The target was a lipocalin-like protein from Sphingobacterium.

Target sequence: MNLYRLIILVFSVLLLSSHAQQNPIHKKWKLVAEEITYFNFDNTRYEESRDRLDSIKNETVLFLPNGSFKSSDGDGSYKIIKDSVHLFLNGSTVSLKYELKNSKLVMERHIKESRFIIRSKLYLE

Starting minibinder: MRRRERRAALPRGPRTIEGFVRDYRAWRRRYGPADIEELVDLIAEYFPGSRLFQFLAMPELIERVR

Backbone model:
């Protein structure tokens, strides 16, 4: 192996290392809004007057590549499996469907109650 | 008494799951059990400025006081 080939190998390794940050979720997100809606089990809207859309100010979450997150509300860990993010906080696990498009993140959760479904969406930018 | 006024009567202890459960149970003794829509509102008002925590904890909060 001559010196020239060694230099190329070193540069190639350095270039590969510079691509370690690939997932666009790995950034600091501002919480923008929370939407709460209610659905009948047939997926029609239940009592739309109960719906909420609240603006959020001064709250953030940072998803780190090492599988931890840091937020204005505290720190925890997460794992991404397909279209879901699994958050581990205070000994509990919560699974959220997520969508990441155009530098916007939406996390969604459903709670099935006896007579309806509560859908919560968290909007981040 | 309007629903907003009875919600304002909820004591504001520590902003933890245990704090909410304790304070809601005291509130419930006075006003009766909240329906689920009122319970969602009570939770939202108990944890102001803590929307990520609230978003993650909502299922446990509802279950603990069901």
């Amino acid at each position: 192996m001559n010196l020239y080939r060694l230099i190329i190998l070193v540069f190639s390794v350095l270039l590969l290392s510079s691509h370690a940050q690939q997932n666009p979720i790995h950034k600091k997100w501002k919480l923008v809004a929370e939407e709460i809606t209610y659905f009948n089990f047939d997926n029609t809207r239940y009592e739309e007057s109960r719906d909420r859309l609240d603006s959020i100010k001064n709250e953030t979450v940072l998803f780190l590549p090492n599988g931890s997150f840091k937020s204005s509300d505290g720190d925890g860990s997460y794992k991404i499996i397909k279209d879901s993010v699994h958050l581990f906080l205070n000994g509990s696990t919560v699974s959220l469907k997520y969508e990441l498009k155009n530098s916007k993140l939406v996390m969604e959760r459903h709670i099935k109650e006896s007579r309806f479904i509560i859908r919560s969406k968290l909007y981040l930018e | 008494m309007r629903r907003r006024e009875r919600r304002a009567a909820l004591p504001r202890g520590p902003r933890t799951i245990e704090g909410f459960v304790r304070d809601y149970r005291a509130w419930r003794r006075r006003y009766g059990p909240a329906d689920i829509e009122e319970l969602v509102d009570l939770i939202a008002e108990y944890f102001p400025g803590s929307r990520l925590f609230q978003f993650l904890a909502m299922p446990e909060l509802i279950e603990r006081v069901r």

All structures and binding outcomes here were computed, with no affinity measurement to back them.

Round 1 introduced E37K/L56K, which was predicted to destabilize the complex relative to the starting design. Binder Glu37, in helix 3, had formed a salt bridge with target Arg50, whereas lysine only rested against that like-charged residue. In helix 4, binder Leu56 had sat against target Leu87, Leu89 and Val94. Lysine there gained hydrogen bonds, including to target Ser92, but lost Leu87 and brought a charge into a greasy patch. Either mutation could have been responsible.

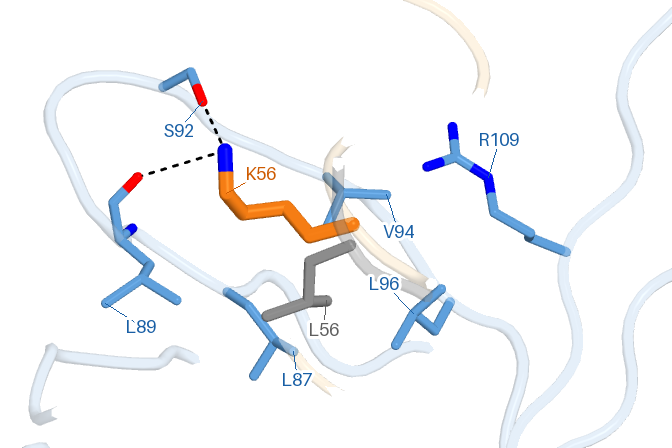
L56K beside target Leu87, Leu89, Ser92 and Val94, with the old side chain gray, the new one orange and target residues blue. Throughout, dashed lines are the polar contacts of just the one model drawn; the text follows the consensus of the predictions, so the two can differ.

Round 2 tried G49K/F55E, and the pair was predicted to be severely damaging. Binder Gly49, in a loop, had only grazed the target, but Phe55 in helix 4 had nestled among target Leu96, Met107, Glu108, Arg109, Ser120 and Leu122. The variant could not be placed reliably. Putting a carboxylate in that partly hydrophobic pocket seemed the likelier cause, though neither mutation was tested alone.

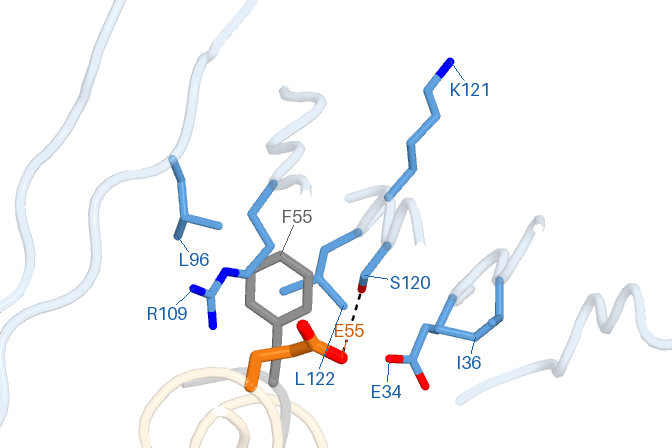
F55E with target Leu96, Arg109, Ser120 and Leu122.

In round 3, I36K/F53I was predicted to destabilize the complex greatly. Binder Ile36, in helix 3, had leaned on target Glu113, Phe116 and Ile118. Binder Phe53, in helix 4, had lain against target Asp73 and Leu89, with a backbone hydrogen bond to Asp73. No dependable bound structure emerged, so the cost of the new charge could not be separated from that of removing the ring.

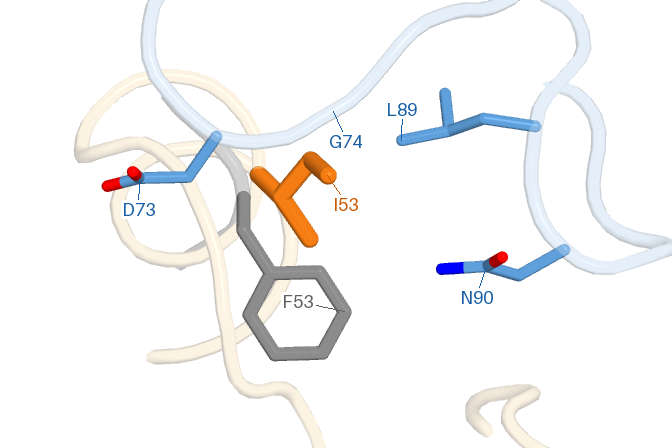
F53I with target Asp73, Gly74, Leu89 and Asn90.

L52V, in round 4, was predicted to be damaging. Binder Leu52, in helix 4, had touched target Val61 and made a backbone hydrogen bond to Asp73. Valine lost both and met target Leu31 and Ser71 instead. The shorter, beta-branched side chain may have seated this part of the helix differently.

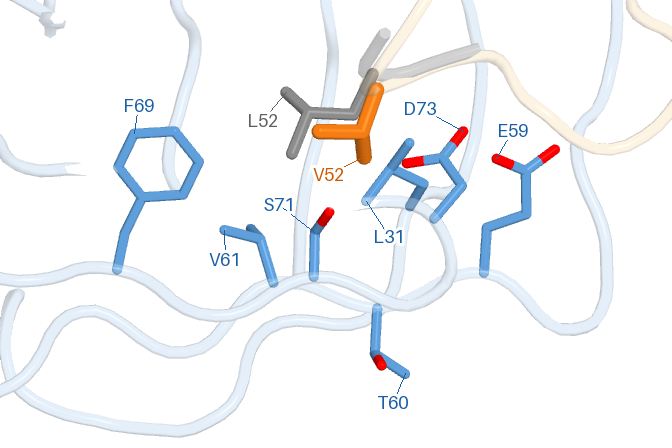
L52V among target Leu31, Val61, Ser71 and Asp73.

Round 5 combined F53N/P59W, with strongly damaging predicted consequences. The binder gave up the ring that had covered target Asp73 and Leu89, while a bulky indole replaced its compact Pro59, which had sat in helix 4 against target Arg109 and Ile111. Lost hydrophobic contact and crowding were both plausible, but there was no trustworthy model of the complex to distinguish them.

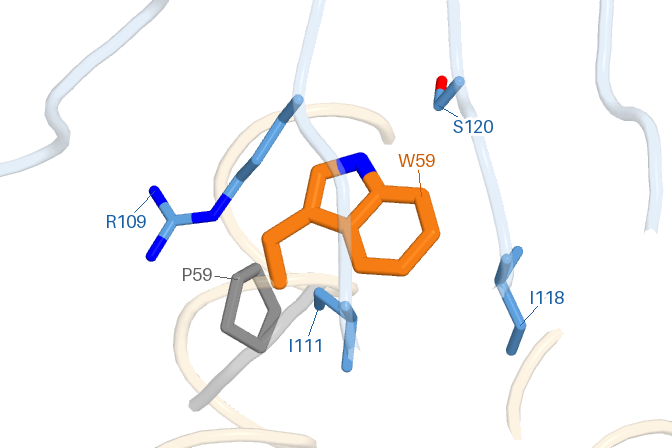
P59W near target Arg109, Ile111, Ile118 and Ser120.

Round 6 made the single mutation I36N, which was predicted to destabilize the complex severely. No convincing binding mode remained. Asparagine is close to isoleucine in size but polar, which suggested that the patch formed by target Phe116 and Ile118 needed a nonpolar partner and was an important anchor for helix 3.

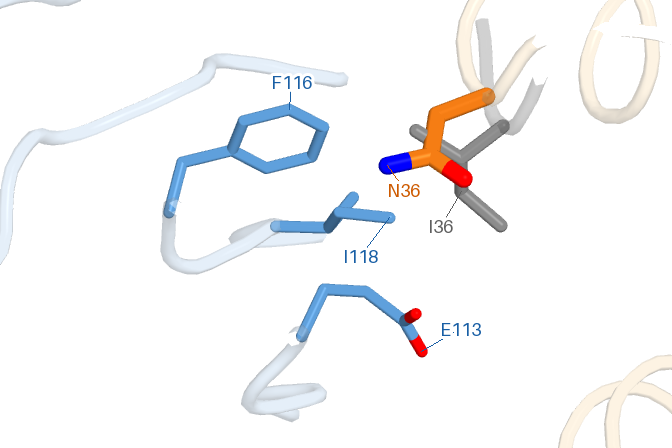
I36N laid onto the earlier design's pose, beside target Glu113, Phe116 and Ile118.

In round 7, L52H/P59Y was predicted to be tolerated, with no real gain, and was not kept. The binder adopted a different pose, in which neither new side chain held a consistent contact. The old interactions of these positions with target Val61, Asp73, Arg109 and Ile111 were gone, so the result said little about whether histidine or tyrosine would suit the original sites.

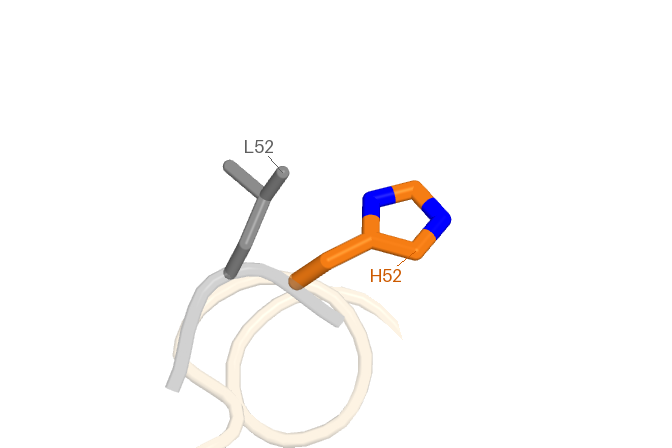
L52H with the old binder laid onto the new pose and no target residue near enough to draw.

I36S/V40A followed in round 8 and was predicted to be damaging. Binder Ser36 only brushed target Arg50 and Phe116, where isoleucine had packed against Glu113, Phe116 and Ile118. A turn along helix 3, Ala40 lacked even the light contacts of valine, and binder Glu37 stopped packing against target Arg50. This again fitted a need for hydrophobic bulk at position 36, though the contacts did not explain why the pair fared less badly than I36N.

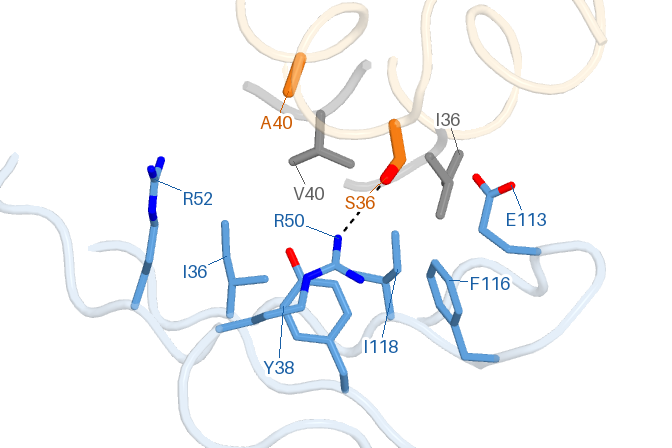
I36S/V40A with target Ile36, Tyr38, Arg50, Phe116 and Ile118.

Round 9 paired I36K/L52F, which was predicted to destabilize the complex. Binder Lys36 formed a salt bridge with target Glu113, and binder Phe52 reached target Val61, Phe69, Ser71, Met107 and Leu122. However, position 36 lost its hydrophobic packing, and the salt bridges from binder Glu37 and Asp41 to target Arg50 and Arg52 disappeared. The losses along helix 3 apparently outweighed the new contacts.

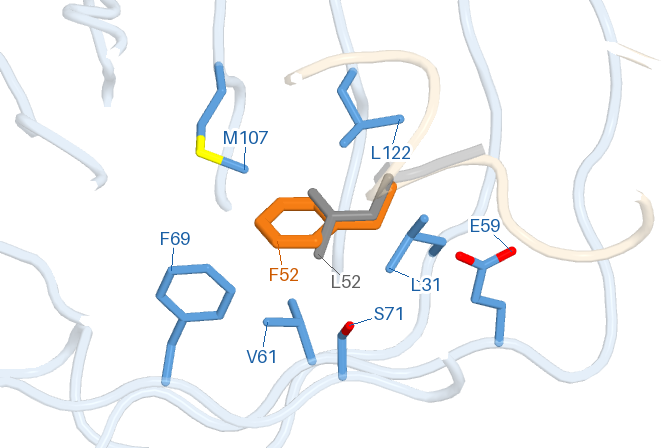
L52F among target Val61, Phe69, Ser71, Met107 and Leu122.

For R51L in round 10, the predicted effect was damaging. Binder Arg51, in helix 4, had formed salt bridges with target Glu34 and Asp54 and a backbone hydrogen bond to Glu59. Leucine merely lay against target Glu34 and Ile56. Despite some gains elsewhere, binder Phe55 also lost touch with target Leu96, Met107 and Leu122. A purely nonpolar side chain probably suited this acidic area poorly.

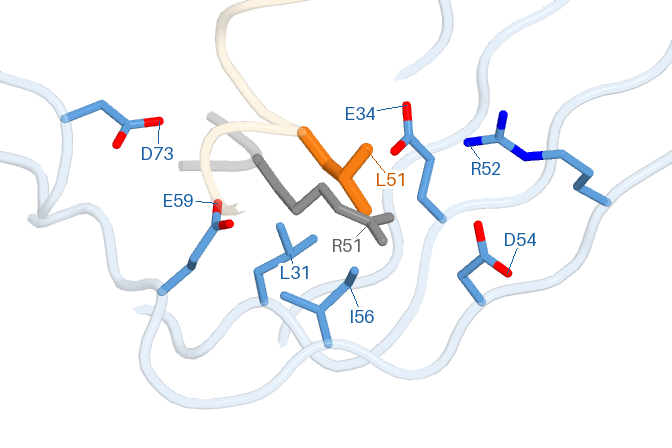
R51L with target Glu34, Asp54, Ile56 and Glu59.

Round 11 tested L56V, which was predicted to be advantageous and replaced the starting design as the current lead. Valine kept target Leu87 and Val94, gave up Leu89, and picked up Ser92 and Thr93. A compact side chain that stayed hydrophobic seemed to fit more snugly against these strands.

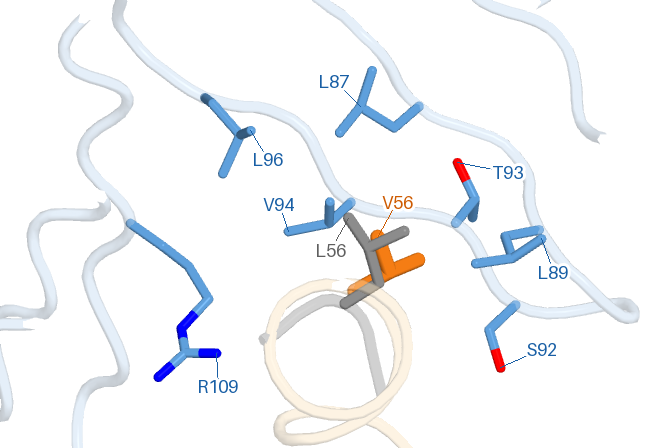
L56V against target Leu87, Leu89, Ser92, Thr93 and Val94.

In round 12, E63R was predicted to be neutral and was not carried forward. This helix 4 position made no lasting contact with the target as either glutamate or arginine, which probably explained why a full charge reversal mattered so little.

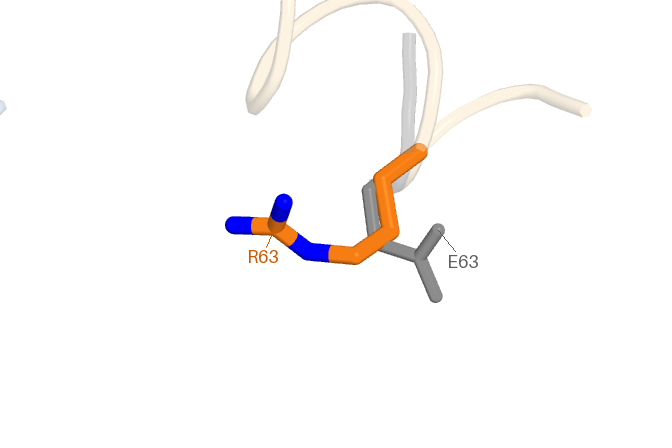
E63R, with no target residue close enough to be drawn.

Round 13 brought R51D/I62Q, predicted to be highly damaging. The variant had no reliable docking arrangement. Binder Ile62, in helix 4, had only skimmed target Ile111 and Glu113, so suspicion fell mainly on position 51. Aspartate there would have faced target Glu34, Asp54 and Glu59, turning attraction into repulsion, although that mutation was never isolated.

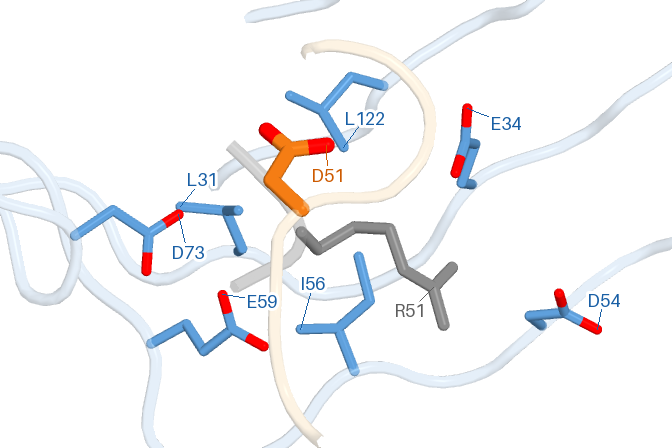
R51D laid onto the earlier design's pose, near target Glu34, Asp54, Glu59 and Asp73.

S50Q, in round 14, was predicted to stabilize the complex and joined L56V in the current lead. Binder Ser50, in the loop before helix 4, had made only glancing contact with target Glu59 and Asp73. Glutamine settled against Asp73, presumably because it could span the gap without adding negative charge to an acidic surface.

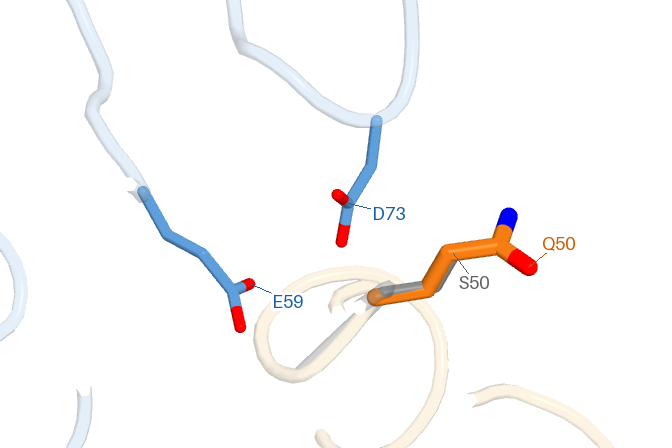
S50Q beside target Glu59 and Asp73.

Round 15 tried V56W, and it was predicted to destabilize the complex sharply. Tryptophan kept target Leu87 and reached Phe69, Ser71, Asp73 and Leu89, but left Ser92, Thr93 and Val94. Its neighbors shifted too: binder Leu52 traded target Val61 for other contacts, binder Phe53 lost target Leu89, and binder Met58 lost target Arg109. The indole was probably too large for the valine's site and disturbed the rest of helix 4.

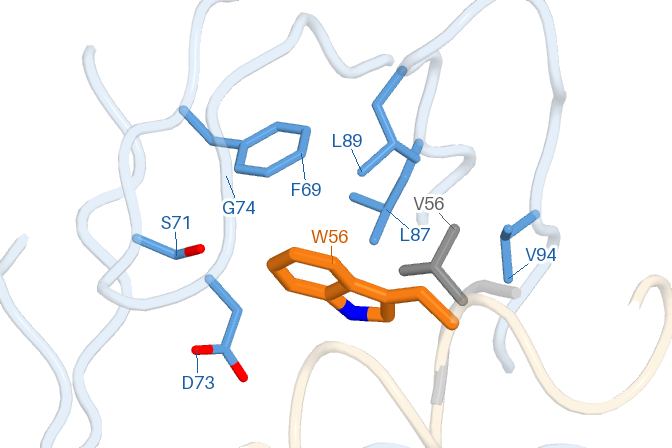
V56W with target Phe69, Ser71, Asp73, Leu87 and Leu89.

In round 16, F55Y/V56I was predicted to be damaging. Binder Tyr55 retained the packing of phenylalanine and added hydrogen bonds to the target backbone at Met107, Glu108, Arg109 and Ser120. Binder Ile56 kept the contacts of valine and added target Leu89. The contacts therefore did not explain the decline. The cost of burying a hydroxyl, or mild crowding from either residue, might have contributed.

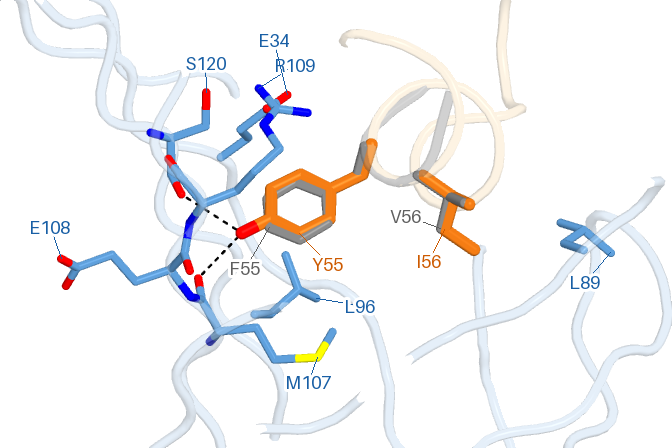
F55Y/V56I among target Leu89, Leu96, Met107, Glu108, Arg109 and Ser120.

Round 17 introduced R51N, which was predicted to be tolerated, and the current lead kept arginine. Asparagine lost the salt bridges to target Glu34 and Asp54, but preserved contact with target Ile56 and the backbone hydrogen bonds to Glu59 and Asp73. It also added a hydrogen bond to Glu59. Set beside the leucine and aspartate variants, this suggested that a neutral hydrogen bond donor could stand in for the positive charge.

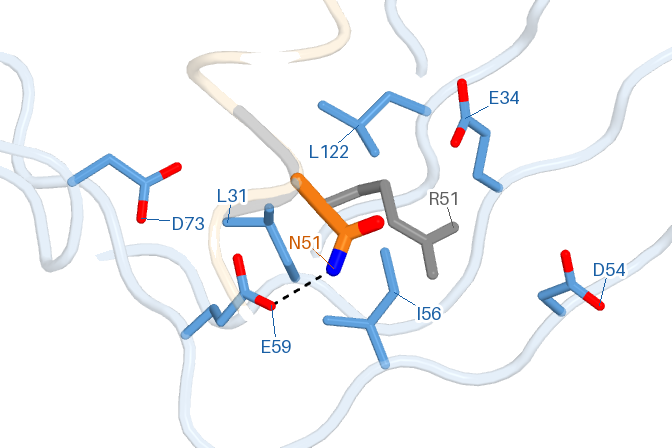
R51N near target Glu34, Asp54, Ile56, Glu59 and Asp73.

With D41E in round 18, the predicted stability of the complex was essentially unchanged, and the mutation was dropped. Binder Asp41, in helix 3, had formed a salt bridge with target Arg52, which the longer glutamate scarcely touched. That bridge appeared to contribute little by itself.

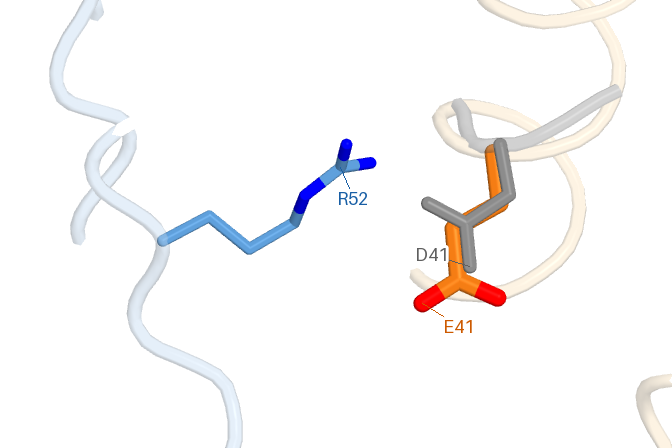
D41E beside target Arg52.

Round 19 combined E37P/M58R, which was predicted to be advantageous, and both mutations entered the current lead. Binder Pro37, near the start of helix 3 where proline is usually easy to accommodate, rested on target Tyr38 and Arg50. The salt bridge from Glu37 was gone, but binder Asp35 now paired with target Arg50, albeit close to the like-charged target Glu47, and binder Val40 met target Ile36. In helix 4, Met58 had lain against target Arg109 and Ile111. Arginine kept the Ile111 contact and added a salt bridge to target Glu34 and a hydrogen bond to Ser120. Either mutation, or both, could have supplied the gain.

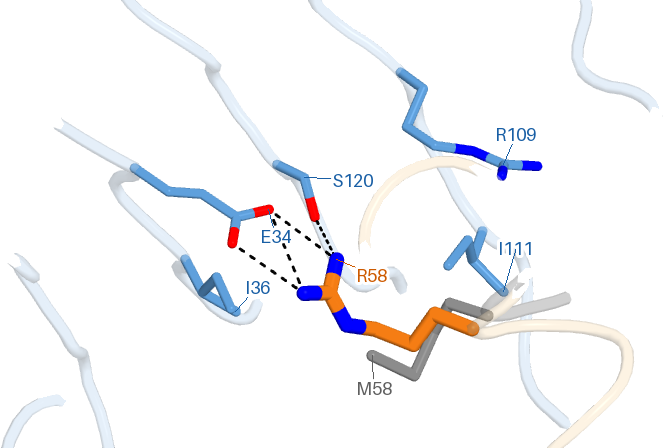
M58R with target Glu34, Arg109, Ile111 and Ser120.

The best design overall carried E37P/S50Q/L56V/M58R. It was predicted to form a far more stable complex than the starting binder, with a confidently modelled interface.

Final sequence: MRRRERRAALPRGPRTIEGFVRDYRAWRRRYGPADIPELVDLIAEYFPGQRLFQFVARPELIERVR

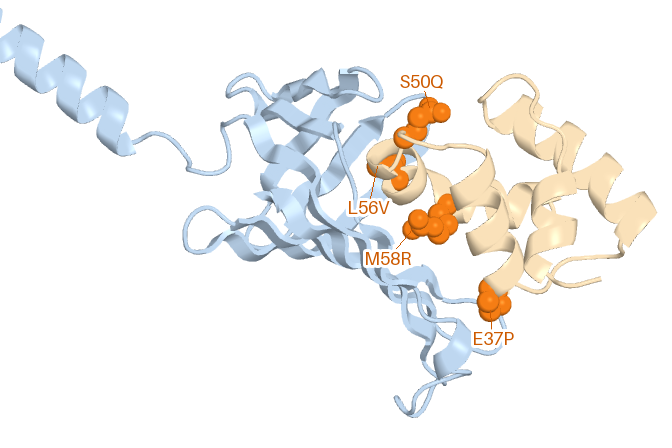
The whole final complex, with the target pale blue, the binder pale orange and the side chains of E37P/S50Q/L56V/M58R as orange spheres.

Taken together, the predictions favored a binder with hydrophobic anchors on both helices 3 and 4. On helix 3, that meant isoleucine at position 36 against target Phe116 and Ile118. On helix 4, it meant phenylalanine at 55 among target Leu96, Met107 and Leu122, a small hydrophobic residue such as valine at 56 beside target Val94, and leucine at 52 against target Val61. Binder Phe53 and Pro59 also looked worth keeping, though they were changed only in pairs.

Around those anchors, the predictions favored polar side chains suited to the target's acidic residues: glutamine at binder position 50, arginine or asparagine at 51, and arginine at 58, which was tested only together with proline at 37. Binder positions 41 and 63 accepted the substitutions tried. The models argued against polar or charged residues at 36, leucine at 51, valine at 52 and tryptophan at 56. On the weaker evidence of paired mutations, they also disfavored acids at 51 or 55, lysine at 56, and the slightly larger combination of Tyr55 and Ile56 in the binder, despite its extra contacts.